# Fitting a nanobody to a Cytophagales prolyl isomerase

A tyrosine stands on a loop of this target, a peptidyl-prolyl cis-trans isomerase from Cytophagales, and our starting nanobody gathers its framework side chains around it.

Target: MSSTCSPEKDQVVTLTTKFGNMKLILFDDTPLHKENFIKLVENGTYDGTIFHRVIKGFMIQGGDPFTKDPSKDPREYGTGGPGYTIPAEIKDNHPHRKGAVAAARLGDGMNPKRESSGSQFYIVEKDNGANHLDGQYTVFGQIIDGFDVIDSVAAQKTQYPDRPVEKIVVNFKVEQISKEKITEEYGYNYPEVKEEEKK

Starting nanobody: QVQLQESGGGLVQAGGSLRLSCAASGRIFGYFRLGWFRQAPGTEREFVAAIHDFNDKIYYADSVKGRFTISIDKAKNTVYLQMNSLKPEDTAVYYCAADSRLQGWPPEYYWGQGTQVTVSS

The two are predicted to dock like this:
Amino acid sequence: MSSTCSPEKDQVVTLTTKFGNMKLILFDDTPLHKENFIKLVENGTYDGTIFHRVIKGFMIQGGDPFTKDPSKDPREYGTGGPGYTIPAEIKDNHPHRKGAVAAARLGDGMNPKRESSGSQFYIVEKDNGANHLDGQYTVFGQIIDGFDVIDSVAAQKTQYPDRPVEKIVVNFKVEQISKEKITEEYGYNYPEVKEEEKK
Amino acid sequence: QVQLQESGGGLVQAGGSLRLSCAASGRIFGYFRLGWFRQAPGTEREFVAAIHDFNDKIYYADSVKGRFTISIDKAKNTVYLQMNSLKPEDTAVYYCAADSRLQGWPPEYYWGQGTQVTVSS
Repeated sequence: MSSTCSPEKDQVVTLTTKFGNMKLILFDDTPLHKENFIKLVENGTYDGTIFHRVIKGFMIQGGDPFTKDPSKDPREYGTGGPGYTIPAEIKDNHPHRKGAVAAARLGDGMNPKRESSGSQFYIVEKDNGANHLDGQYTVFGQIIDGFDVIDSVAAQKTQYPDRPVEKIVVNFKVEQISKEKITEEYGYNYPEVKEEEKK
Repeated sequence: QVQLQESGGGLVQAGGSLRLSCAASGRIFGYFRLGWFRQAPGTEREFVAAIHDFNDKIYYADSVKGRFTISIDKAKNTVYLQMNSLKPEDTAVYYCAADSRLQGWPPEYYWGQGTQVTVSS
């Protein structure tokens, strides 16, 4: 009987909303952002947060712990975080395509190193991508399932400043899934895994 | 940096009209939400109207819907607020504001100096 290699595994994060589930992966070449995102999923920081800023034809944004804090006025949504920033991991190979997962940040004037929010992220909804952001924001993940949920969230009725009139609560779960299964079920291609598996 | 300059304020009788202008100096690259806020003495600054310069989204405060119209001239980097059917409670300093659509942590606003609108009965 020939030997078999166990496929390498990756984390798949499921985001659950009242409009359905989204699944995403996080890039190995943005390890600071990947490790931090998984940490905030596992320690409960992200659970119960909302998409507090949604713009049809652009993106949906969440991951602010203030949004689940009953002591915070909704005008404070978008100002919170975990008390730290993450060094930029801006990569040419991670454009803002539809479903790209990227980190929010302060503008260049206050943040010349382009460090990311420790928690706030956005998901690109625009079908042709948000290419005006390429090279300026860290893209650290990709939606691999539930693209219609992105569109449903972005389409909700909003009030100034782009806050959904009805809260869109998000819950998060991480699972370990083989890279081979991720490729088969969702079509995501890992650049090194297929070559090693043939040997 | 973006600098904003309001004009067009003044004294007007109730039921009258004014048109406010806000000229942006510096470069705006189609990434801003532009709008108007107002502040009466002893109150917090309150939202009036906003427009995205990159899509068709426009917002109005309930107190001004049907009376005020926001518009933009992208070639001149200018935002307008047409104020009709003015009431004494519209009396305030009106501020132009700009906000990047990706400055979501924390939000950053660029503010004008303000222009006084006074509506007499």

That residue is the target's Tyr160, with numbering sequential along each chain. Nearby, the nanobody's CDR3 loop reaches toward a greasy hollow lined by the target's Phe58, Met59 and Tyr122.

All structures and outcomes here are computed, and none has been checked by experiment. Every swap is in the nanobody, and each design is compared with the best so far, the incumbent.

## Asp99 to Arg

Problem: Does swapping Asp99 to Arg strengthen, weaken or preserve predicted binding?

Solution: It weakens it greatly, by this estimate. Asp99, in CDR3, has no steady target contact, yet with Arg the model cannot place the nanobody reliably. Reversing the charge may disturb the loop or repel the target's Arg53. Asp stays.

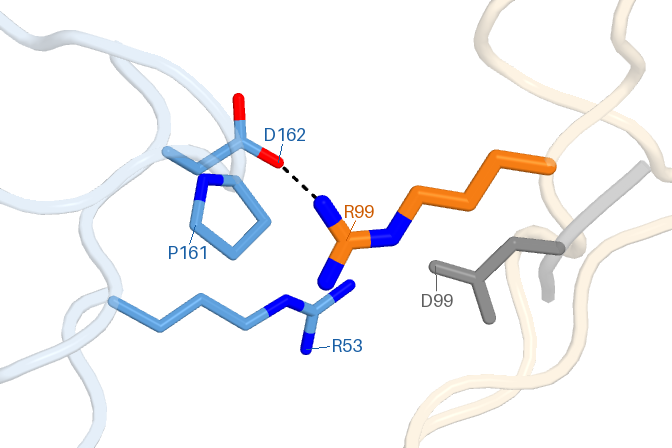
Asp99 to Arg, old side chain gray and new orange, with the target's Arg53, Pro161 and Asp162 in blue. Here and below, any dashes link polar atoms that lie close in one sampled model; the text follows the consensus of the predictions, so the two can differ.

## Gly104 to Met, Pro106 to Asn

Problem: Suppose CDR3 carries Gly104 to Met and Pro106 to Asn. Is the predicted binder poorer?

Solution: No, a better one. Gly104 only grazes the target, whereas Met lies against its Phe58, Met59, Tyr122 and Tyr137. Asn106 gives up proline's contacts with the target's Thr79 and Leu106, and the pose shifts. Filling the hollow plausibly drives the gain, though neither swap is isolated. This becomes the incumbent.

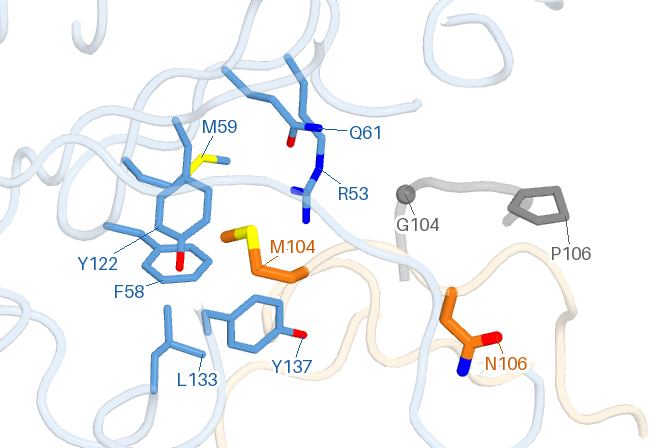
Gly104 to Met and Pro106 to Asn by the target's Phe58, Met59 and Tyr122, with the old binder laid onto the new pose.

## Phe54 to Leu, Glu108 to Met

Problem: Does Phe54 to Leu with Glu108 to Met at least match the incumbent?

Solution: No, it is predicted to fall far short. Phe54, in CDR2, rests on the target's Ile55 and Phe58, while Glu108 merely brushes its Met110. The variant finds no dependable pose, perhaps because Leu covers that patch less well than a ring. Both swaps are dropped.

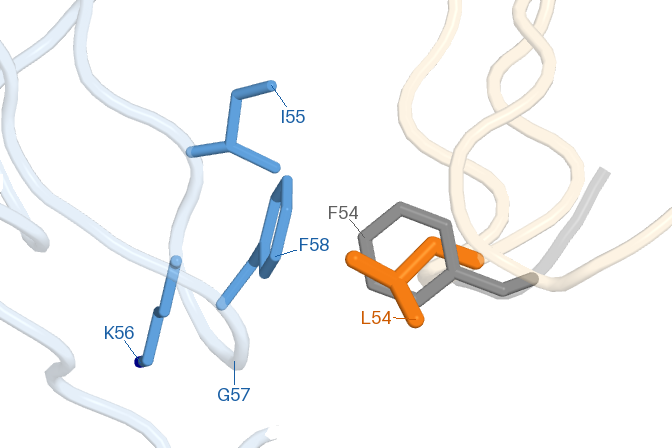
Phe54 to Leu beside the target's Ile55 and Phe58.

## Tyr59 to Phe, Met104 to Phe

Problem: Is predicted binding impaired by Tyr59 to Phe and Met104 to Phe?

Solution: Yes, severely, and the pose becomes uncertain. Tyr59, in CDR2, lies along the target's Tyr160 loop, hydrogen bonding to Thr158 and Asp162. Phe lacks the hydroxyl for that, and at 104 it may be too rigid for the hollow. Neither is kept.

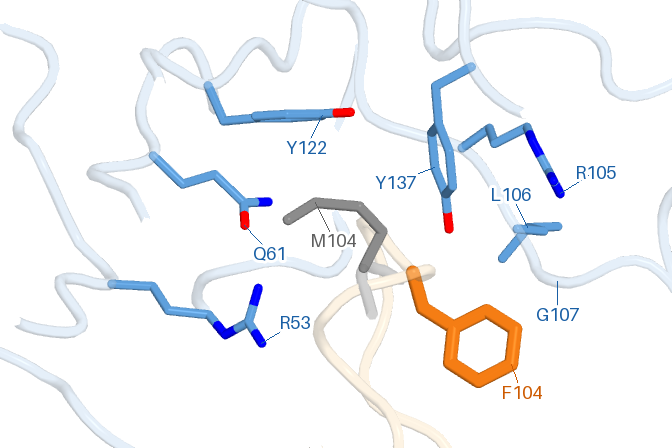
Met104 to Phe among the target's Gln61, Tyr122 and Tyr137.

## Tyr59 to Leu, Gln103 to Arg

Problem: What do Tyr59 to Leu and Gln103 to Arg do to binding?

Solution: They weaken it sharply, by this estimate, with no trustworthy pose. Leu removes Tyr59's ring and hydroxyl. Gln103 bonds to the target's Tyr137 through its backbone, which Arg could also do, but the added charge may suit this arginine-bearing site poorly. The incumbent stays.

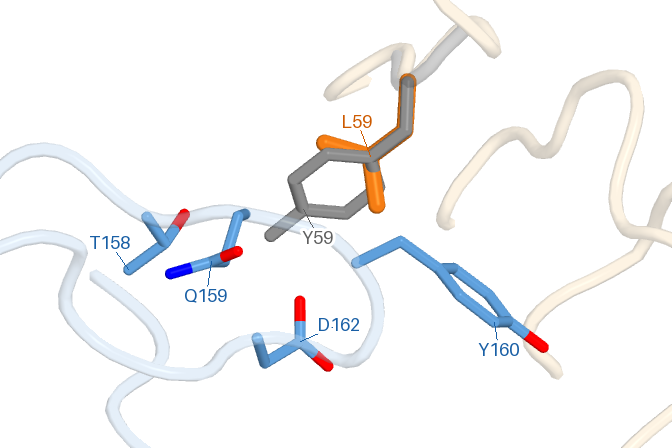
Tyr59 to Leu by the target's Thr158 and Asp162, with the variant laid onto the earlier pose.

## Tyr59 to Trp, Leu102 to Phe

Problem: With Tyr59 to Trp and Leu102 to Phe, would we expect a poorer binder?

Solution: Yes, a far poorer one, which the model cannot dock convincingly. Trp cannot reproduce Tyr59's hydroxyl, and Phe enlarges a CDR3 residue that touches the target's Ile55. Either could crowd the interface, and both are discarded.

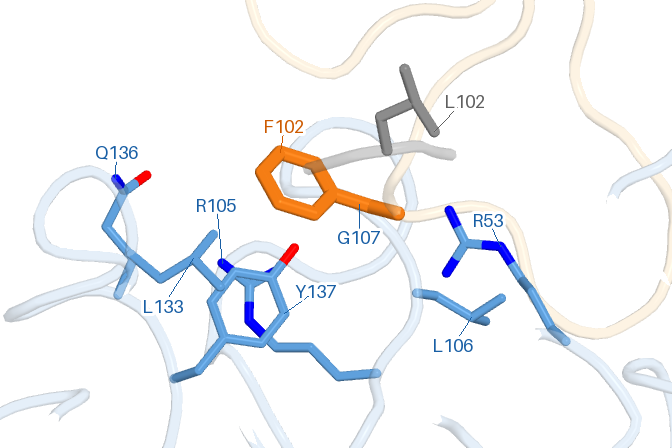
Leu102 to Phe near the target's Leu133 and Tyr137, with the variant laid onto the earlier pose.

## Tyr109 to Phe

Problem: Does Tyr109 to Phe clear the bar set by the incumbent?

Solution: It roughly matches it in the prediction. Tyr109, in CDR3, hydrogen bonds to the target's Tyr160, which Phe only skims. That bond appears dispensable, but with nothing gained, Tyr stays.

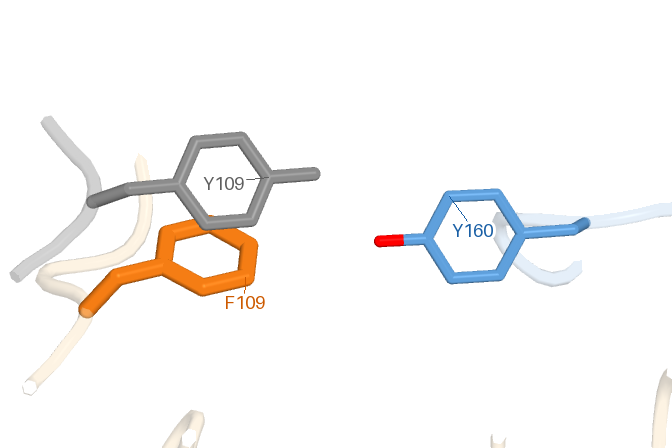
Tyr109 to Phe beside the target's Tyr160.

## Arg101 to Leu

Problem: Is predicted binding impaired by Arg101 to Leu?

Solution: Not at all; it is greatly enhanced. This CDR3 position keeps its backbone hydrogen bond to the target's Arg53, and Leu adds contact with the target's Ile55. The nanobody's Leu102 also settles against the target's Phe58 and His132, although Trp105 loses a backbone bond. A greasy side chain probably suits this spot better than a positive charge close to Arg53. This is the new incumbent.

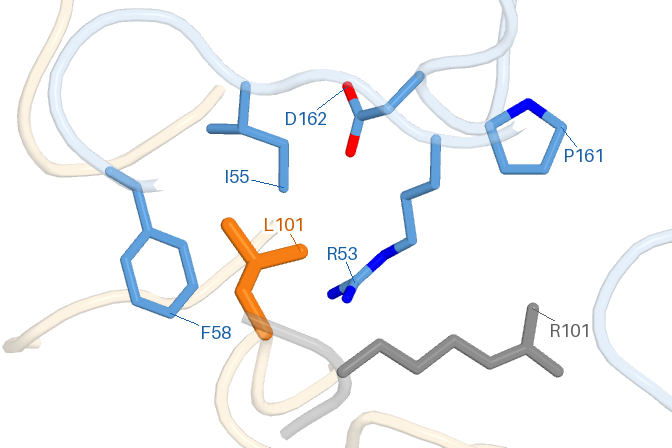
Arg101 to Leu near the target's Arg53, Ile55 and Phe58.

## Lys57 to Asn

Problem: Does Lys57 to Asn strengthen, weaken or preserve binding?

Solution: It preserves it, by this estimate. Lys57, in CDR2, hydrogen bonds to the target's Thr158, while the shorter Asn hardly reaches it. The bond seems to add little, and the incumbent is unchanged.

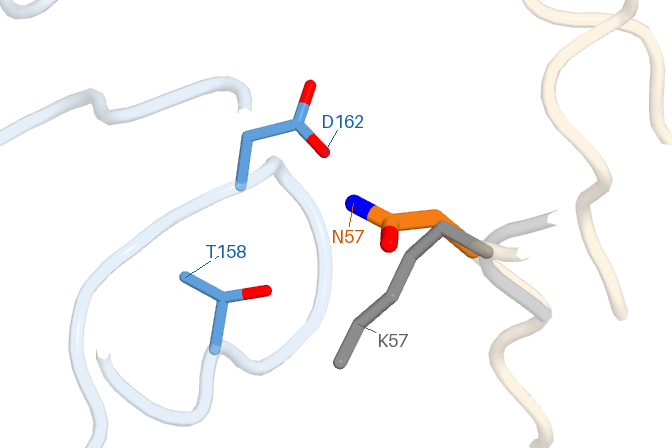
Lys57 to Asn by the target's Thr158 and Asp162.

## Leu102 to Ser, Trp105 to Gly

Problem: Suppose we make Leu102 to Ser and Trp105 to Gly. Is the predicted binder poorer?

Solution: No, it is better. Ser102 trades greasy contacts with the target's Phe58, His132 and Leu133 for a hydrogen bond to His132, keeping the backbone bond to Tyr137. Gly105 sheds tryptophan's broad contacts but bonds backbone to backbone with the target's Arg105. Smaller residues may let CDR3 seat more closely, though the credit cannot be divided. Both carry forward.

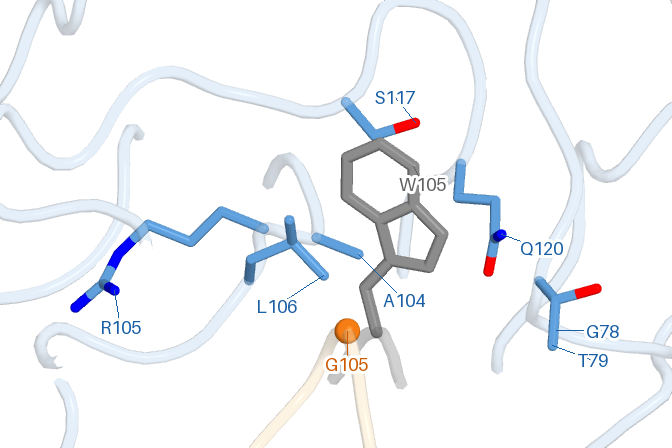
Trp105 to Gly by the target's Thr79, Arg105 and Leu106.

## Gln103 to Leu, Glu108 to Tyr

Problem: Is Gln103 to Leu with Glu108 to Tyr at least as good as the incumbent?

Solution: No, it falls short in the prediction. Position 103 touches the target only lightly before and after, and 108 has no steady contact. Elsewhere, the nanobody's Met104 loses the target's Phe58 and Met59, suggesting an indirect effect on the loop's shape. Neither swap is kept.

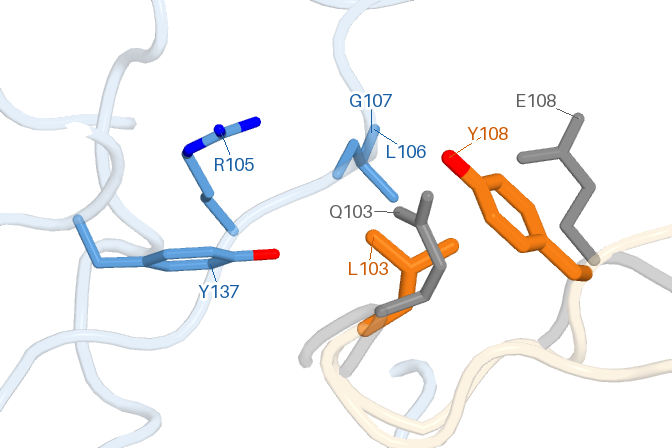
Gln103 to Leu and Glu108 to Tyr, with the target's Arg105, Leu106 and Tyr137.

## Arg33 to Met, His52 to Asn

Problem: Do Arg33 to Met and His52 to Asn impair predicted binding?

Solution: Yes, they do. At CDR1 position 33, Met still touches the target's Tyr160 but loses Pro161 and arginine's salt bridge to Asp162. In CDR2, Asn52 retains histidine's hydrogen bond to that aspartate, while nearby Phe54 slips off the target's Ile55. The lost charge pair may contribute, but it is not isolated. The incumbent stays.

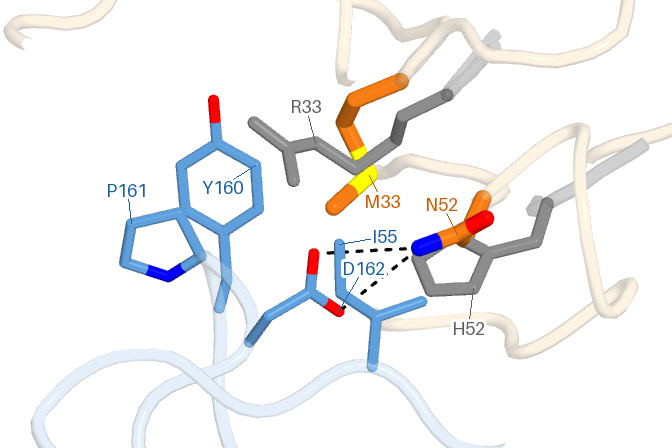
Arg33 to Met and His52 to Asn by the target's Tyr160, Pro161 and Asp162.

## Arg33 to Met, Tyr59 to Leu

Problem: How does binding respond to Arg33 to Met with Tyr59 to Leu?

Solution: It weakens drastically, by this estimate, and no reliable pose emerges. Both original residues bond to the target's Asp162, and neither replacement can, which probably unmoors the nanobody from that loop. Both are dropped.

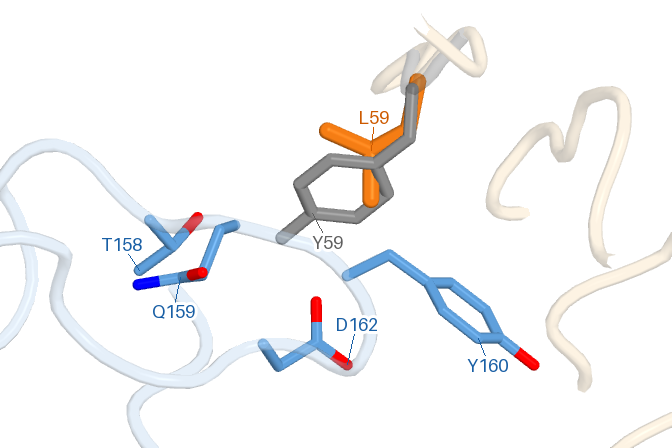
Tyr59 to Leu by the target's Tyr160 and Asp162, with the variant laid onto the earlier pose.

## Phe54 to Gln, Tyr59 to Asn

Problem: Given Phe54 to Gln and Tyr59 to Asn, should we expect a poorer binder?

Solution: Yes, much poorer, with its placement in doubt. Gln is a polar substitute for a ring that covers the target's Ile55 and Phe58. Asn can hydrogen bond, but is probably too short to replace Tyr59. Both rings stay.

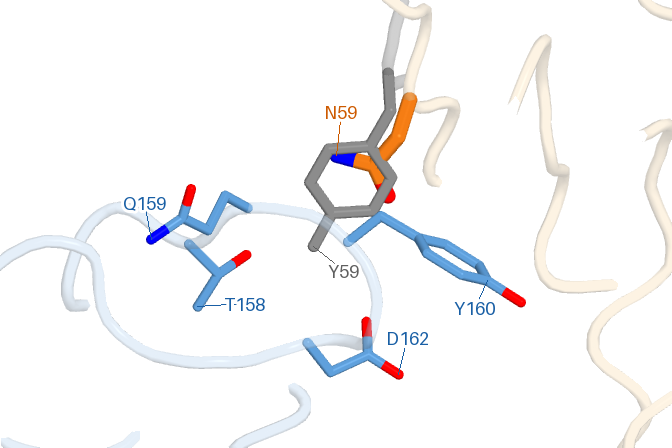
Tyr59 to Asn beside the target's Thr158, Tyr160 and Asp162.

## His52 to Asn

Problem: Does His52 to Asn alone clear the incumbent's bar?

Solution: No, it is predicted to fall short. Here the hydrogen bond to the target's Asp162 fades to a light touch. Asn kept that bond alongside Met33 and still did worse, so histidine's shape may matter too. His stays.

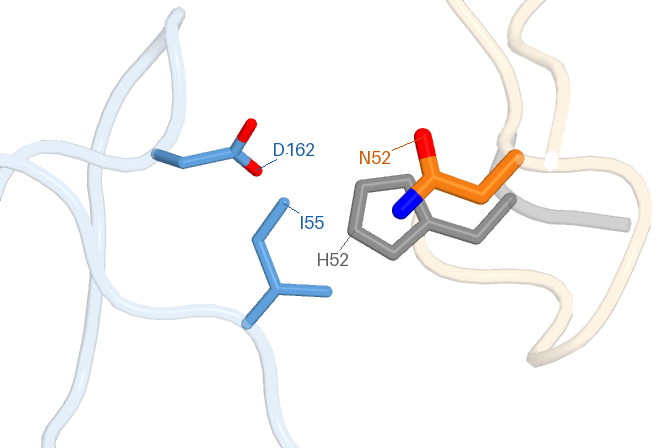
His52 to Asn near the target's Ile55 and Asp162.

## Tyr31 to Asn, Ser102 to Ile

Problem: Is predicted binding impaired by Tyr31 to Asn and Ser102 to Ile?

Solution: Yes, badly. In CDR1, Asn31 bonds to the target's His132 but loses tyrosine's hold on Phe58 and Lys126. Ile102 exchanges serine's His132 bond for contact with the target's Leu133 and Tyr137. The nanobody's Met104 also loses the target's Phe58, Met59 and Gln61, so bulk at 102 may be displacing it. Neither swap is kept.

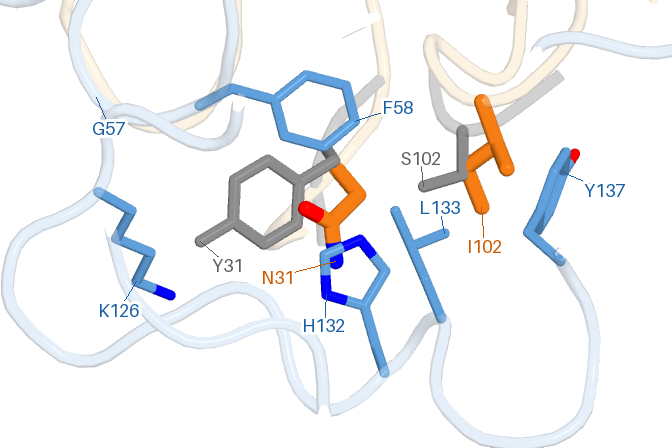
Tyr31 to Asn and Ser102 to Ile among the target's Phe58, Lys126, His132 and Tyr137.

## Arg33 to Trp, Tyr59 to Phe

Problem: Do Arg33 to Trp and Tyr59 to Phe strengthen, weaken or preserve binding?

Solution: They weaken it greatly, by this estimate, leaving no credible pose. The rings offer greasy surface but remove Arg33's charge and Tyr59's hydroxyl, both partners of the target's Asp162. The incumbent stays.

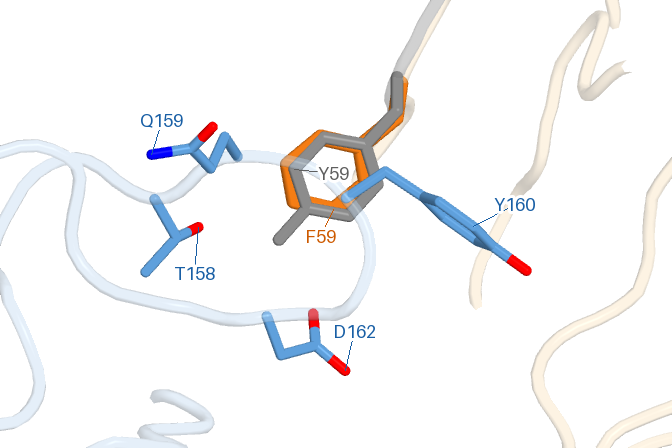
Tyr59 to Phe by the target's Thr158 and Asp162, with the variant laid onto the earlier pose.

## What this target wants

The best design carries Arg101 to Leu, Leu102 to Ser, Gly104 to Met, Trp105 to Gly and Pro106 to Asn. It is predicted to bind far better than the start, with a confidently modelled interface.

Final nanobody: QVQLQESGGGLVQAGGSLRLSCAASGRIFGYFRLGWFRQAPGTEREFVAAIHDFNDKIYYADSVKGRFTISIDKAKNTVYLQMNSLKPEDTAVYYCAADSLSQMGNPEYYWGQGTQVTVSS

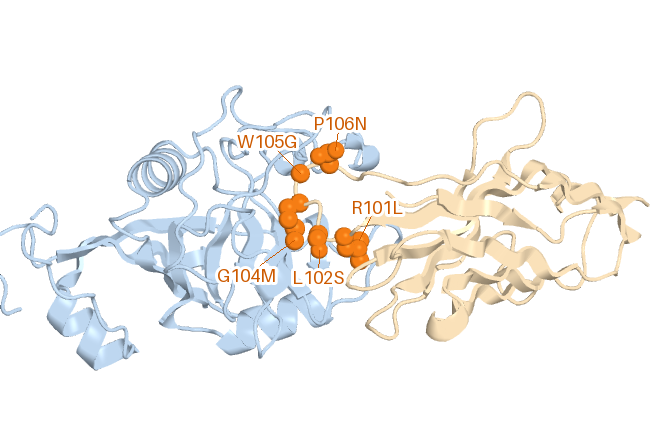
The final complex, target pale blue and nanobody pale orange, with changed side chains as orange spheres.

Around the target's Tyr160, the predictions favor the nanobody's Phe37, Phe47 and Ala50 as a cradle, with Arg33, His52 and Tyr59 supplying charge and hydrogen bonds to the target's Asp162. Every design replacing Tyr59 loses its pose, although each also carries another swap.

Across the target's Ile55, Phe58 and hollow, they favor rings at nanobody positions 31 and 54, hydrophobic Leu at 101, flexible Met at 104, and small residues at 102 and 105. The hydrogen bonds from Lys57 and Tyr109 look optional.

The predictions argue against arginine at 99 or 101, against stripping the target's Asp162 of partners, and against CDR3 swaps that pull Met104 away from the target's Phe58 and Met59.